# Designing a minibinder for a Fis family transcriptional regulator

The target is a Fis family transcriptional regulator from Gammaproteobacteria.

Target sequence: MRKTDRKLENAIRLALTEACETAREHYPGFEWLTHFADYDNFPGSLSVVCIYDTNANLANTDRDGVRALIRETLSSIDIKIKHAQRQVSFDTEENCQNHNGGRWQQRFNGPH

Starting binder: QYFAFGMMKNMTRETQDIIVEAFWEWLDENPELLYEEDGEREAFEYVREALDENGVEVDEEDLENAIALMIFYSR

Predicted starting complex, target first:
Amino acid sequence: MRKTDRKLENAIRLALTEACETAREHYPGFEWLTHFADYDNFPGSLSVVCIYDTNANLANTDRDGVRALIRETLSSIDIKIKHAQRQVSFDTEENCQNHNGGRWQQRFNGPH
Amino acid sequence: QYFAFGMMKNMTRETQDIIVEAFWEWLDENPELLYEEDGEREAFEYVREALDENGVEVDEEDLENAIALMIFYSR
Repeated sequence: MRKTDRKLENAIRLALTEACETAREHYPGFEWLTHFADYDNFPGSLSVVCIYDTNANLANTDRDGVRALIRETLSSIDIKIKHAQRQVSFDTEENCQNHNGGRWQQRFNGPH
Repeated sequence: QYFAFGMMKNMTRETQDIIVEAFWEWLDENPELLYEEDGEREAFEYVREALDENGVEVDEEDLENAIALMIFYSR
């Protein structure tokens, strides 16, 4: 990983950590988020996954509001995502527990 | 090839900074271990020592999950 990619990664992590704290205050059930990127295809490859506790809380949340928060957060550090509907996705601890025994590494990598 | 690390479950921003910086330092010093079976455990121990040096405690399962993701997505 190039040093410039590490700087970009750290900027994204810091900005999204603040967005996560905001989301936890405003969206019931929001717990954490993570992101993935291929810095050779950036920002189009940037993917943010927002993790809720339960499927019920996710079903009741304002997904477009969360996507807007993420888009605005990234814009504040000059990252313009064009396809927030695809680039910001949602999942739950409940799904990870039921399908992957709570192992997020397995869930993000897919079945083997 | 170039996946990044996000907000880590139940971790503060300060804690994440320590983990991420320690992991990158370990990787720079031990690039060959990234592909070794014991590499994940070696990275975990390295990062845990950095956390201890900073007086920060983290749930070990949460740290294991974070290190596993960082290893996987650094390959």

Every structure and outcome here is a computer prediction, and none rests on a binding measurement.

## The binder's first helix and nearby loop

Problem: What does reversing a charge in the binder's first helix, Glu21 to Arg, do?

Solution: It is predicted to diminish binding, so the starting design remains the incumbent, the best so far. Neither version settles reliably on the target, leaving the comparison uncertain and unexplained.

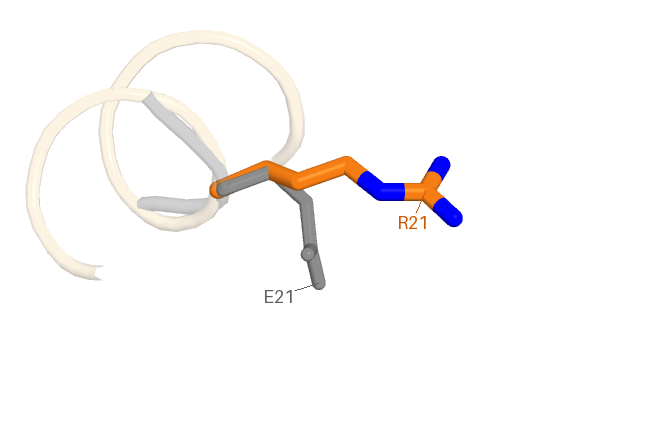
Glu21 to Arg, with the old binder overlaid on the new pose, the old side chain gray and the new orange; target residues, otherwise blue, are too distant to appear. Each close-up shows one of several predicted models, with close polar atoms joined by dashes; a bond that most other predictions lack is treated as absent in the text.

Problem: How does Met8 to Arg, in the binder's loop, fare?

Solution: This replacement is predicted to boost binding and is kept. The binder now adopts a defined position, with Arg8 resting against target Trp32, forming a salt bridge with Glu93 and making a backbone hydrogen bond to Arg24. Arginine plausibly suits the site because its long stem can cover an aromatic ring while its tip meets an acid.

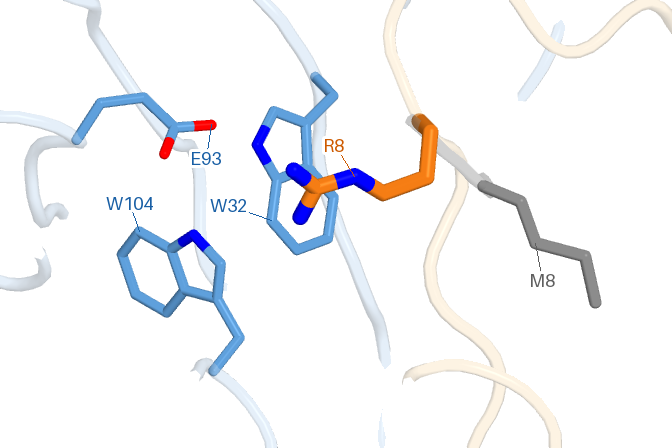
Met8 to Arg, beside target Trp32, Glu93 and Trp104.

## The strand and its flanking helices

Problem: What follows from combining Met7 to Ile, Arg13 to Ile and Tyr73 to Met in the binder?

Solution: Together they are predicted to boost binding, and all are carried forward. On the binder's strand, Ile7 preserves the backbone pairing with target Leu33 and the packing against Leu16, Thr17 and Leu33, while adding Cys20. Binder Ile13 keeps target Leu14 and gains target Arg13, perhaps because like charges no longer repel. In the fourth helix, Met73 retains target Phe36 but loses tyrosine's hydrogen bond to Asn109. No single replacement can take the credit.

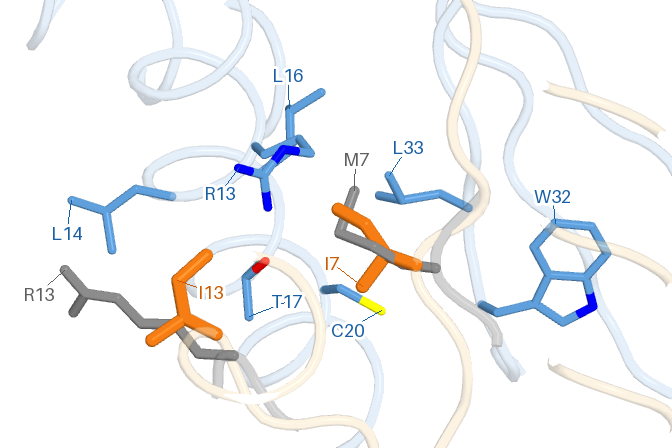
Met7 to Ile and Arg13 to Ile, among target Arg13, Leu14, Leu16, Thr17, Cys20 and Leu33.

Problem: What is the effect of Leu69 to Val in the binder's fourth helix?

Solution: The variant is predicted to diminish binding and is dropped. Leucine reaches target Phe108, whereas the shorter valine finds no lasting partner here. Binder Met73 also leaves target Phe36, and the first helix loses contacts with target Met1 and Asn10, suggesting a wider loosening in this design.

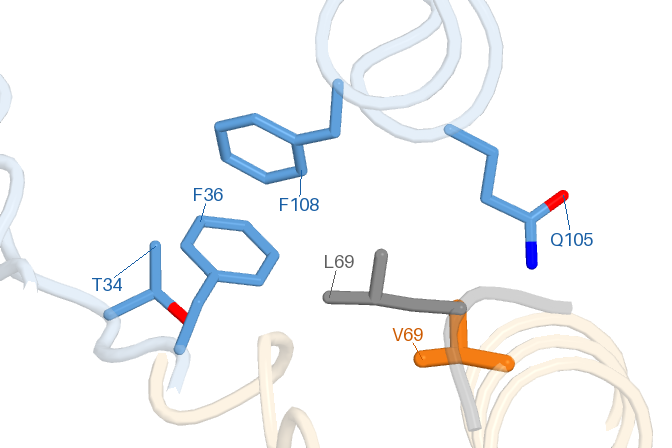
Leu69 to Val, near target Phe36, Gln105 and Phe108.

Problem: How does an aromatic ring in the binder's loop, Arg8 to Phe, compare?

Solution: Predicted binding diminishes, so Arg8 stays. The ring lies against target Arg13 instead of Trp32, and binder Lys9 pairs with target Glu93. Strand contacts shift too, so phenylalanine seems to rearrange the region without filling arginine's role.

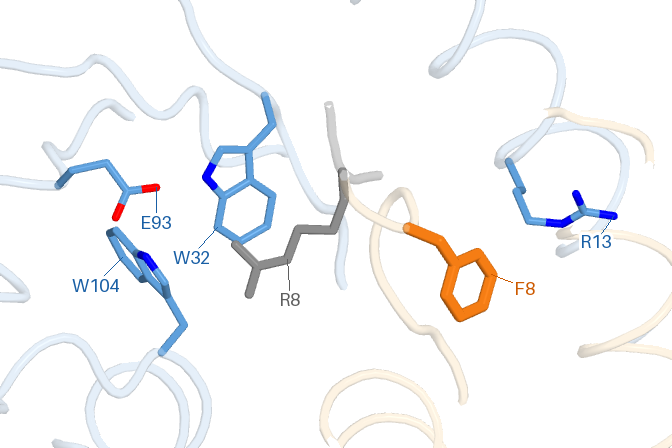
Arg8 to Phe, with target Arg13, Trp32, Glu93 and Trp104.

Problem: What happens when the binder takes Ile13 to Glu, Gln16 to Leu and Leu69 to Ala?

Solution: The combination is predicted to diminish binding greatly, and the incumbent stands. The variant has no reliable placement. It removes side chains that pack against target Arg13, Leu14 and Phe108, along with the Gln16 amide that hydrogen-bonds to target Arg13 and Thr17. Any of these losses could contribute.

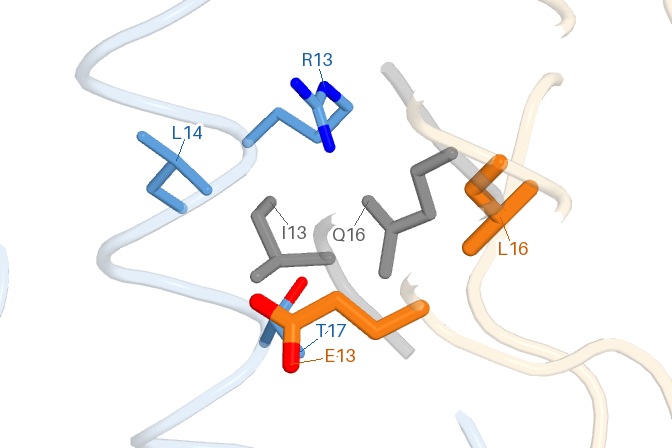
Ile13 to Glu and Gln16 to Leu, with target Arg13, Leu14 and Thr17.

Problem: What does Phe72 to Ala do in the binder's fourth helix?

Solution: A boost in binding is predicted, and Ala72 joins the incumbent. Phenylalanine lies against target Gln105 and Asn109, while alanine only grazes Asn109. A bulky hydrophobic ring may be a poor match for these polar amides.

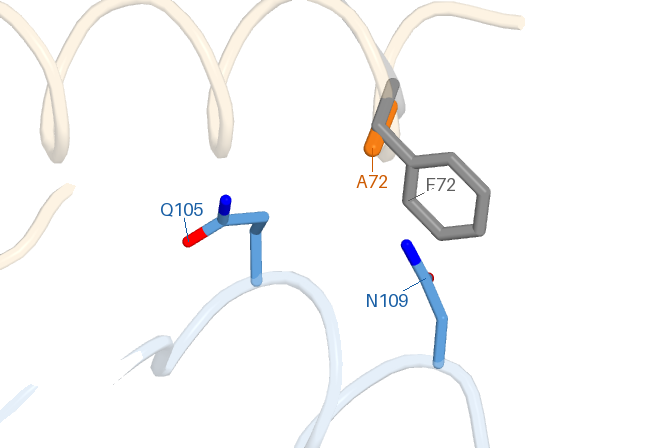
Phe72 to Ala, opposite target Gln105 and Asn109.

## Along the strand and its loops

Problem: How does adding a hydroxyl to the binder's strand, Phe3 to Tyr, turn out?

Solution: It is predicted to diminish binding sharply, so Phe3 remains. Backbone pairing with target Ala37 and packing against Met1 survive, but the ring trades target Glu9 for Tyr39. The hydroxyl may be hard to accommodate where the original ring sits.

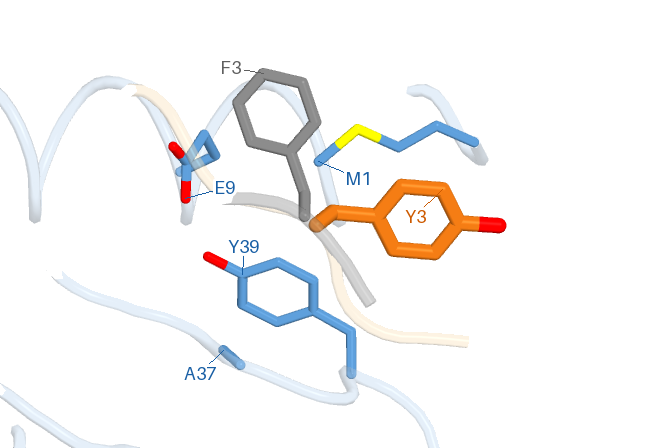
Phe3 to Tyr, among target Met1, Glu9, Ala37 and Tyr39.

Problem: What comes of Arg8 to Leu in the binder's loop?

Solution: Binding is predicted to diminish greatly, and leucine is rejected. It holds none of arginine's contacts with target Arg24, Trp32 and Glu93. Binder Lys9 takes over the latter two, apparently without compensating, and binder Gln16 loses its hydrogen bond to target Arg13.

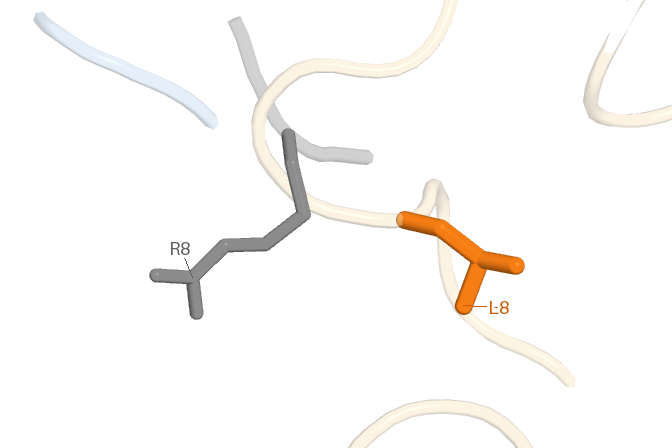
Arg8 to Leu, with the old binder overlaid on the new pose and no target residue near enough to show.

Problem: What does Gln1 to Tyr do at the binder's amino terminus?

Solution: This too is predicted to diminish binding greatly, so Gln1 stays. The backbone hydrogen bond to target Asp38 persists, while binder Tyr2 slips off target Phe36 and Ala37. These modest shifts do not readily explain so large an effect.

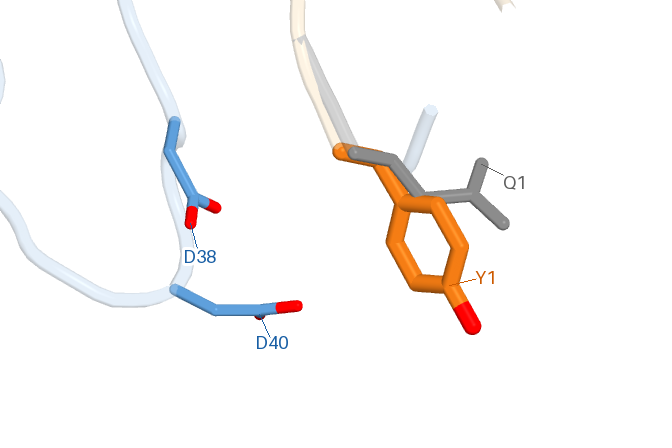
Gln1 to Tyr, near target Asp38 and Asp40.

Problem: How does an exchange of isomers, binder Ile7 to Leu, fare?

Solution: Leucine is predicted to diminish binding and is not kept. It maintains the contacts with target Leu16 and Leu33, including the backbone pairing, but loses Thr17 and Cys20. With size unchanged, isoleucine's branching close to the backbone probably fits better.

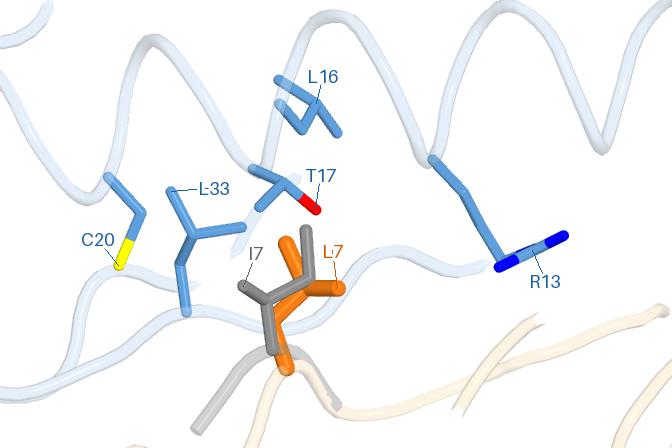
Ile7 to Leu, against target Leu16, Thr17, Cys20 and Leu33.

Problem: What results from Phe3 to Val, Arg8 to Ala and Ile13 to Lys together in the binder?

Solution: Predicted binding diminishes steeply, and all are discarded. Val3 loses target Glu9 and the backbone pairing with Ala37. Ala8 has no stable partner, and binder Lys9 again steps in. Lys13 trades target Arg13 for Thr17, possibly through charge repulsion. Their separate costs cannot be told apart.

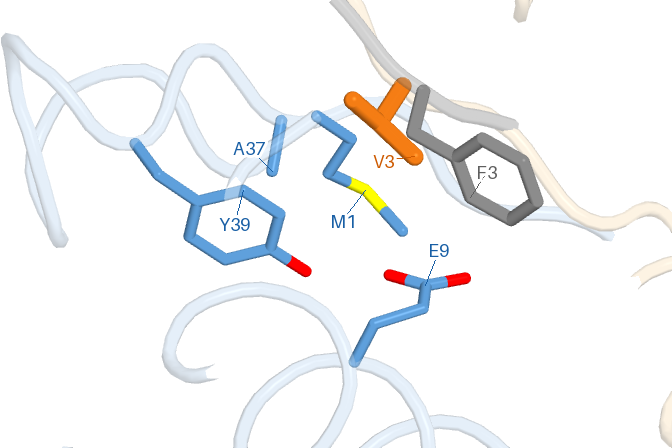
Phe3 to Val, with target Met1, Glu9, Ala37 and Tyr39.

Problem: What does enlarging binder Ile7 to Phe do?

Solution: The ring is predicted to diminish binding severely, so Ile7 stays. Phe7 merely brushes target Trp32, giving up the packing against Leu16, Thr17, Cys20 and Leu33 as well as the backbone pairing. It is probably too large for this hydrophobic site.

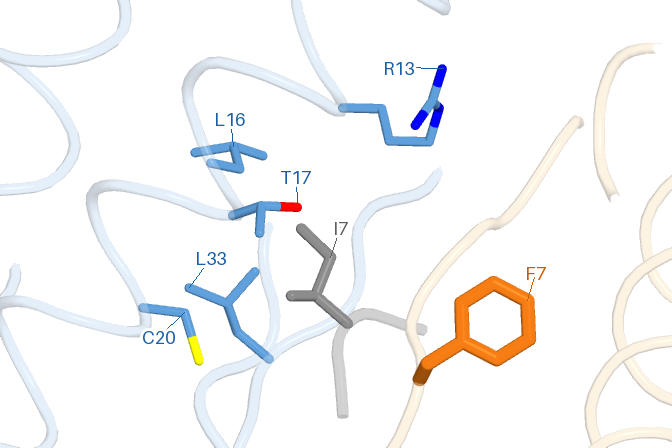
Ile7 to Phe, with target Leu16, Thr17, Cys20 and Leu33.

Problem: How does removing a strand side chain, binder Tyr2 to Gly, play out?

Solution: It is predicted to boost binding, and this variant becomes the incumbent. Tyrosine's packing against target Phe36, Ala37 and Asp38 largely disappears, but binder Phe5 and Gly6 gain backbone hydrogen bonds to target His35 and Thr34, respectively. Glycine may let the strand align better, outweighing the lost contacts of binder Gln1 with target Asp38 and binder Ile7 with target Cys20.

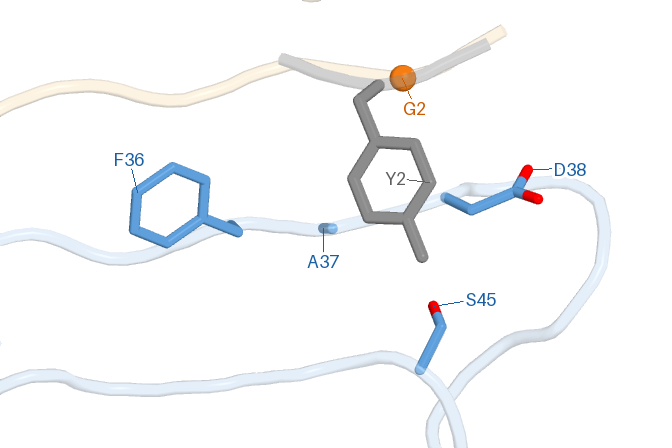
Tyr2 to Gly, beside target Phe36, Ala37 and Asp38.

## The target's aromatic patch

Problem: What is the effect of Gly6 to Met in the binder's strand?

Solution: Predicted binding is essentially unchanged, so Gly6 remains. Methionine reaches target Trp32, Thr34, Trp104 and Phe108, but hydrogen bonds to target Thr34, His35 and Arg13 are lost. The gains and losses may cancel.

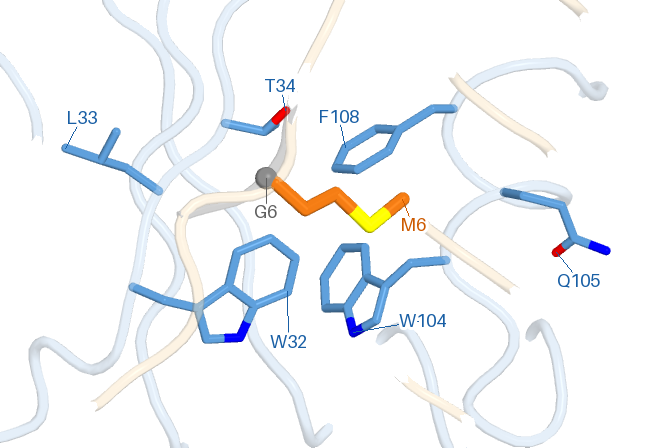
Gly6 to Met, among target Trp32, Thr34, Trp104 and Phe108.

Problem: What if binder Gly6 to Met comes with Val58 to Ile and Leu69 to Val?

Solution: Binding is predicted to stay about level, and the incumbent is retained. Met6 packs as before, and binder loop position 58 has no lasting target contact in either form. Val69 exchanges target Phe36 and Phe108 for Gln105. Valine's earlier cost is not evident here, so it may depend on the surrounding sequence.

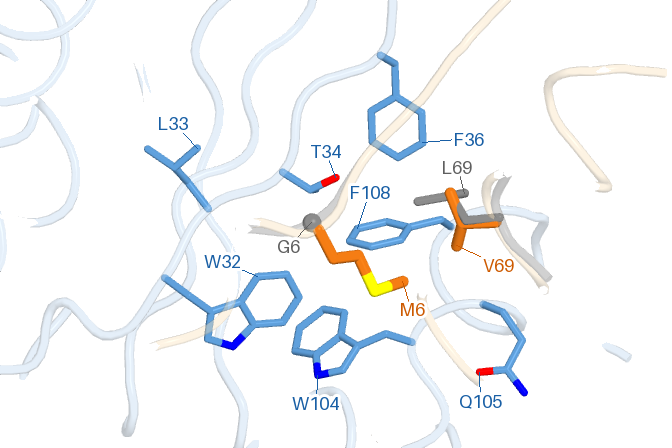
Gly6 to Met and Leu69 to Val, with target Trp32, Phe36, Trp104, Gln105 and Phe108.

Problem: How does Met73 to Gln fare in the binder's fourth helix?

Solution: It is predicted to diminish binding greatly, so Met73 stays. Glutamine still touches target Phe36, but binder Phe5 and Gly6 lose their respective backbone hydrogen bonds to target His35 and Thr34. A polar amide against this ring may unsettle the strand pairing.

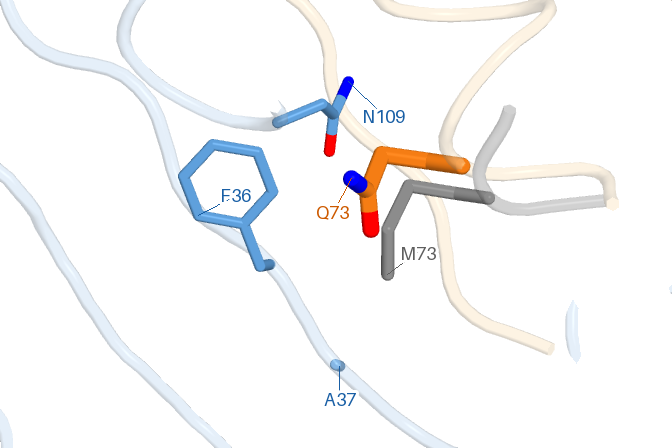
Met73 to Gln, near target Phe36, Ala37 and Asn109.

## The whole interface

The best design carries Tyr2 to Gly, Met7 to Ile, Met8 to Arg, Arg13 to Ile, Phe72 to Ala and Tyr73 to Met. Together these are predicted to boost binding greatly over the start, with a confidently modelled interface.

Final binder: QGFAFGIRKNMTIETQDIIVEAFWEWLDENPELLYEEDGEREAFEYVREALDENGVEVDEEDLENAIALMIAMSR

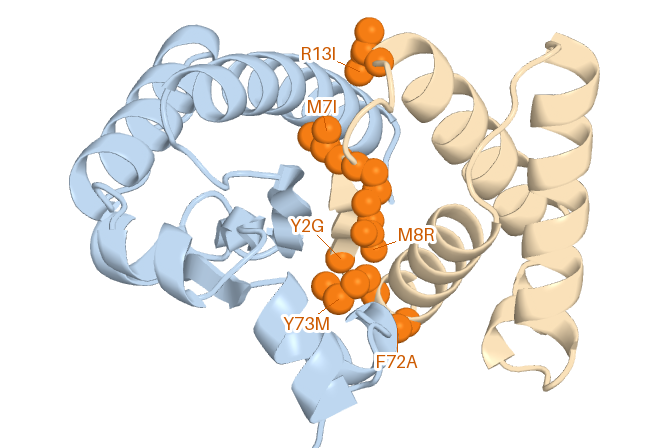
The final complex, with the target pale blue, the binder pale orange and side chains that differ from the start as orange spheres.

The predictions favor a binder strand whose Phe3, Phe5 and Ile7 pair backbone to backbone with target Ala37, His35 and Leu33. They prefer phenylalanine at binder position 3, isoleucine at 7 and arginine at 8, where it meets target Trp32 and Glu93.

The binder's helices support this strand. Hydrophobic Ile13 lies against target Arg13 and Leu14, and polar Gln16 bonds to target Arg13 and Thr17. Binder Asp17 and Asp28 form salt bridges with target Arg13 and Arg6, and binder Trp24 covers the target's amino-terminal region, though no variant tests these three. Nonpolar side chains are favored at binder positions 69 and 73, where both meet target Phe36 and Leu69 also reaches Phe108.

The predictions argue against tyrosine at binder positions 1 and 3, leucine or phenylalanine at 7 and 8, and glutamine at 73. At positions 2 and 72 they favor small residues over aromatic rings, even though the rings touch more of the target.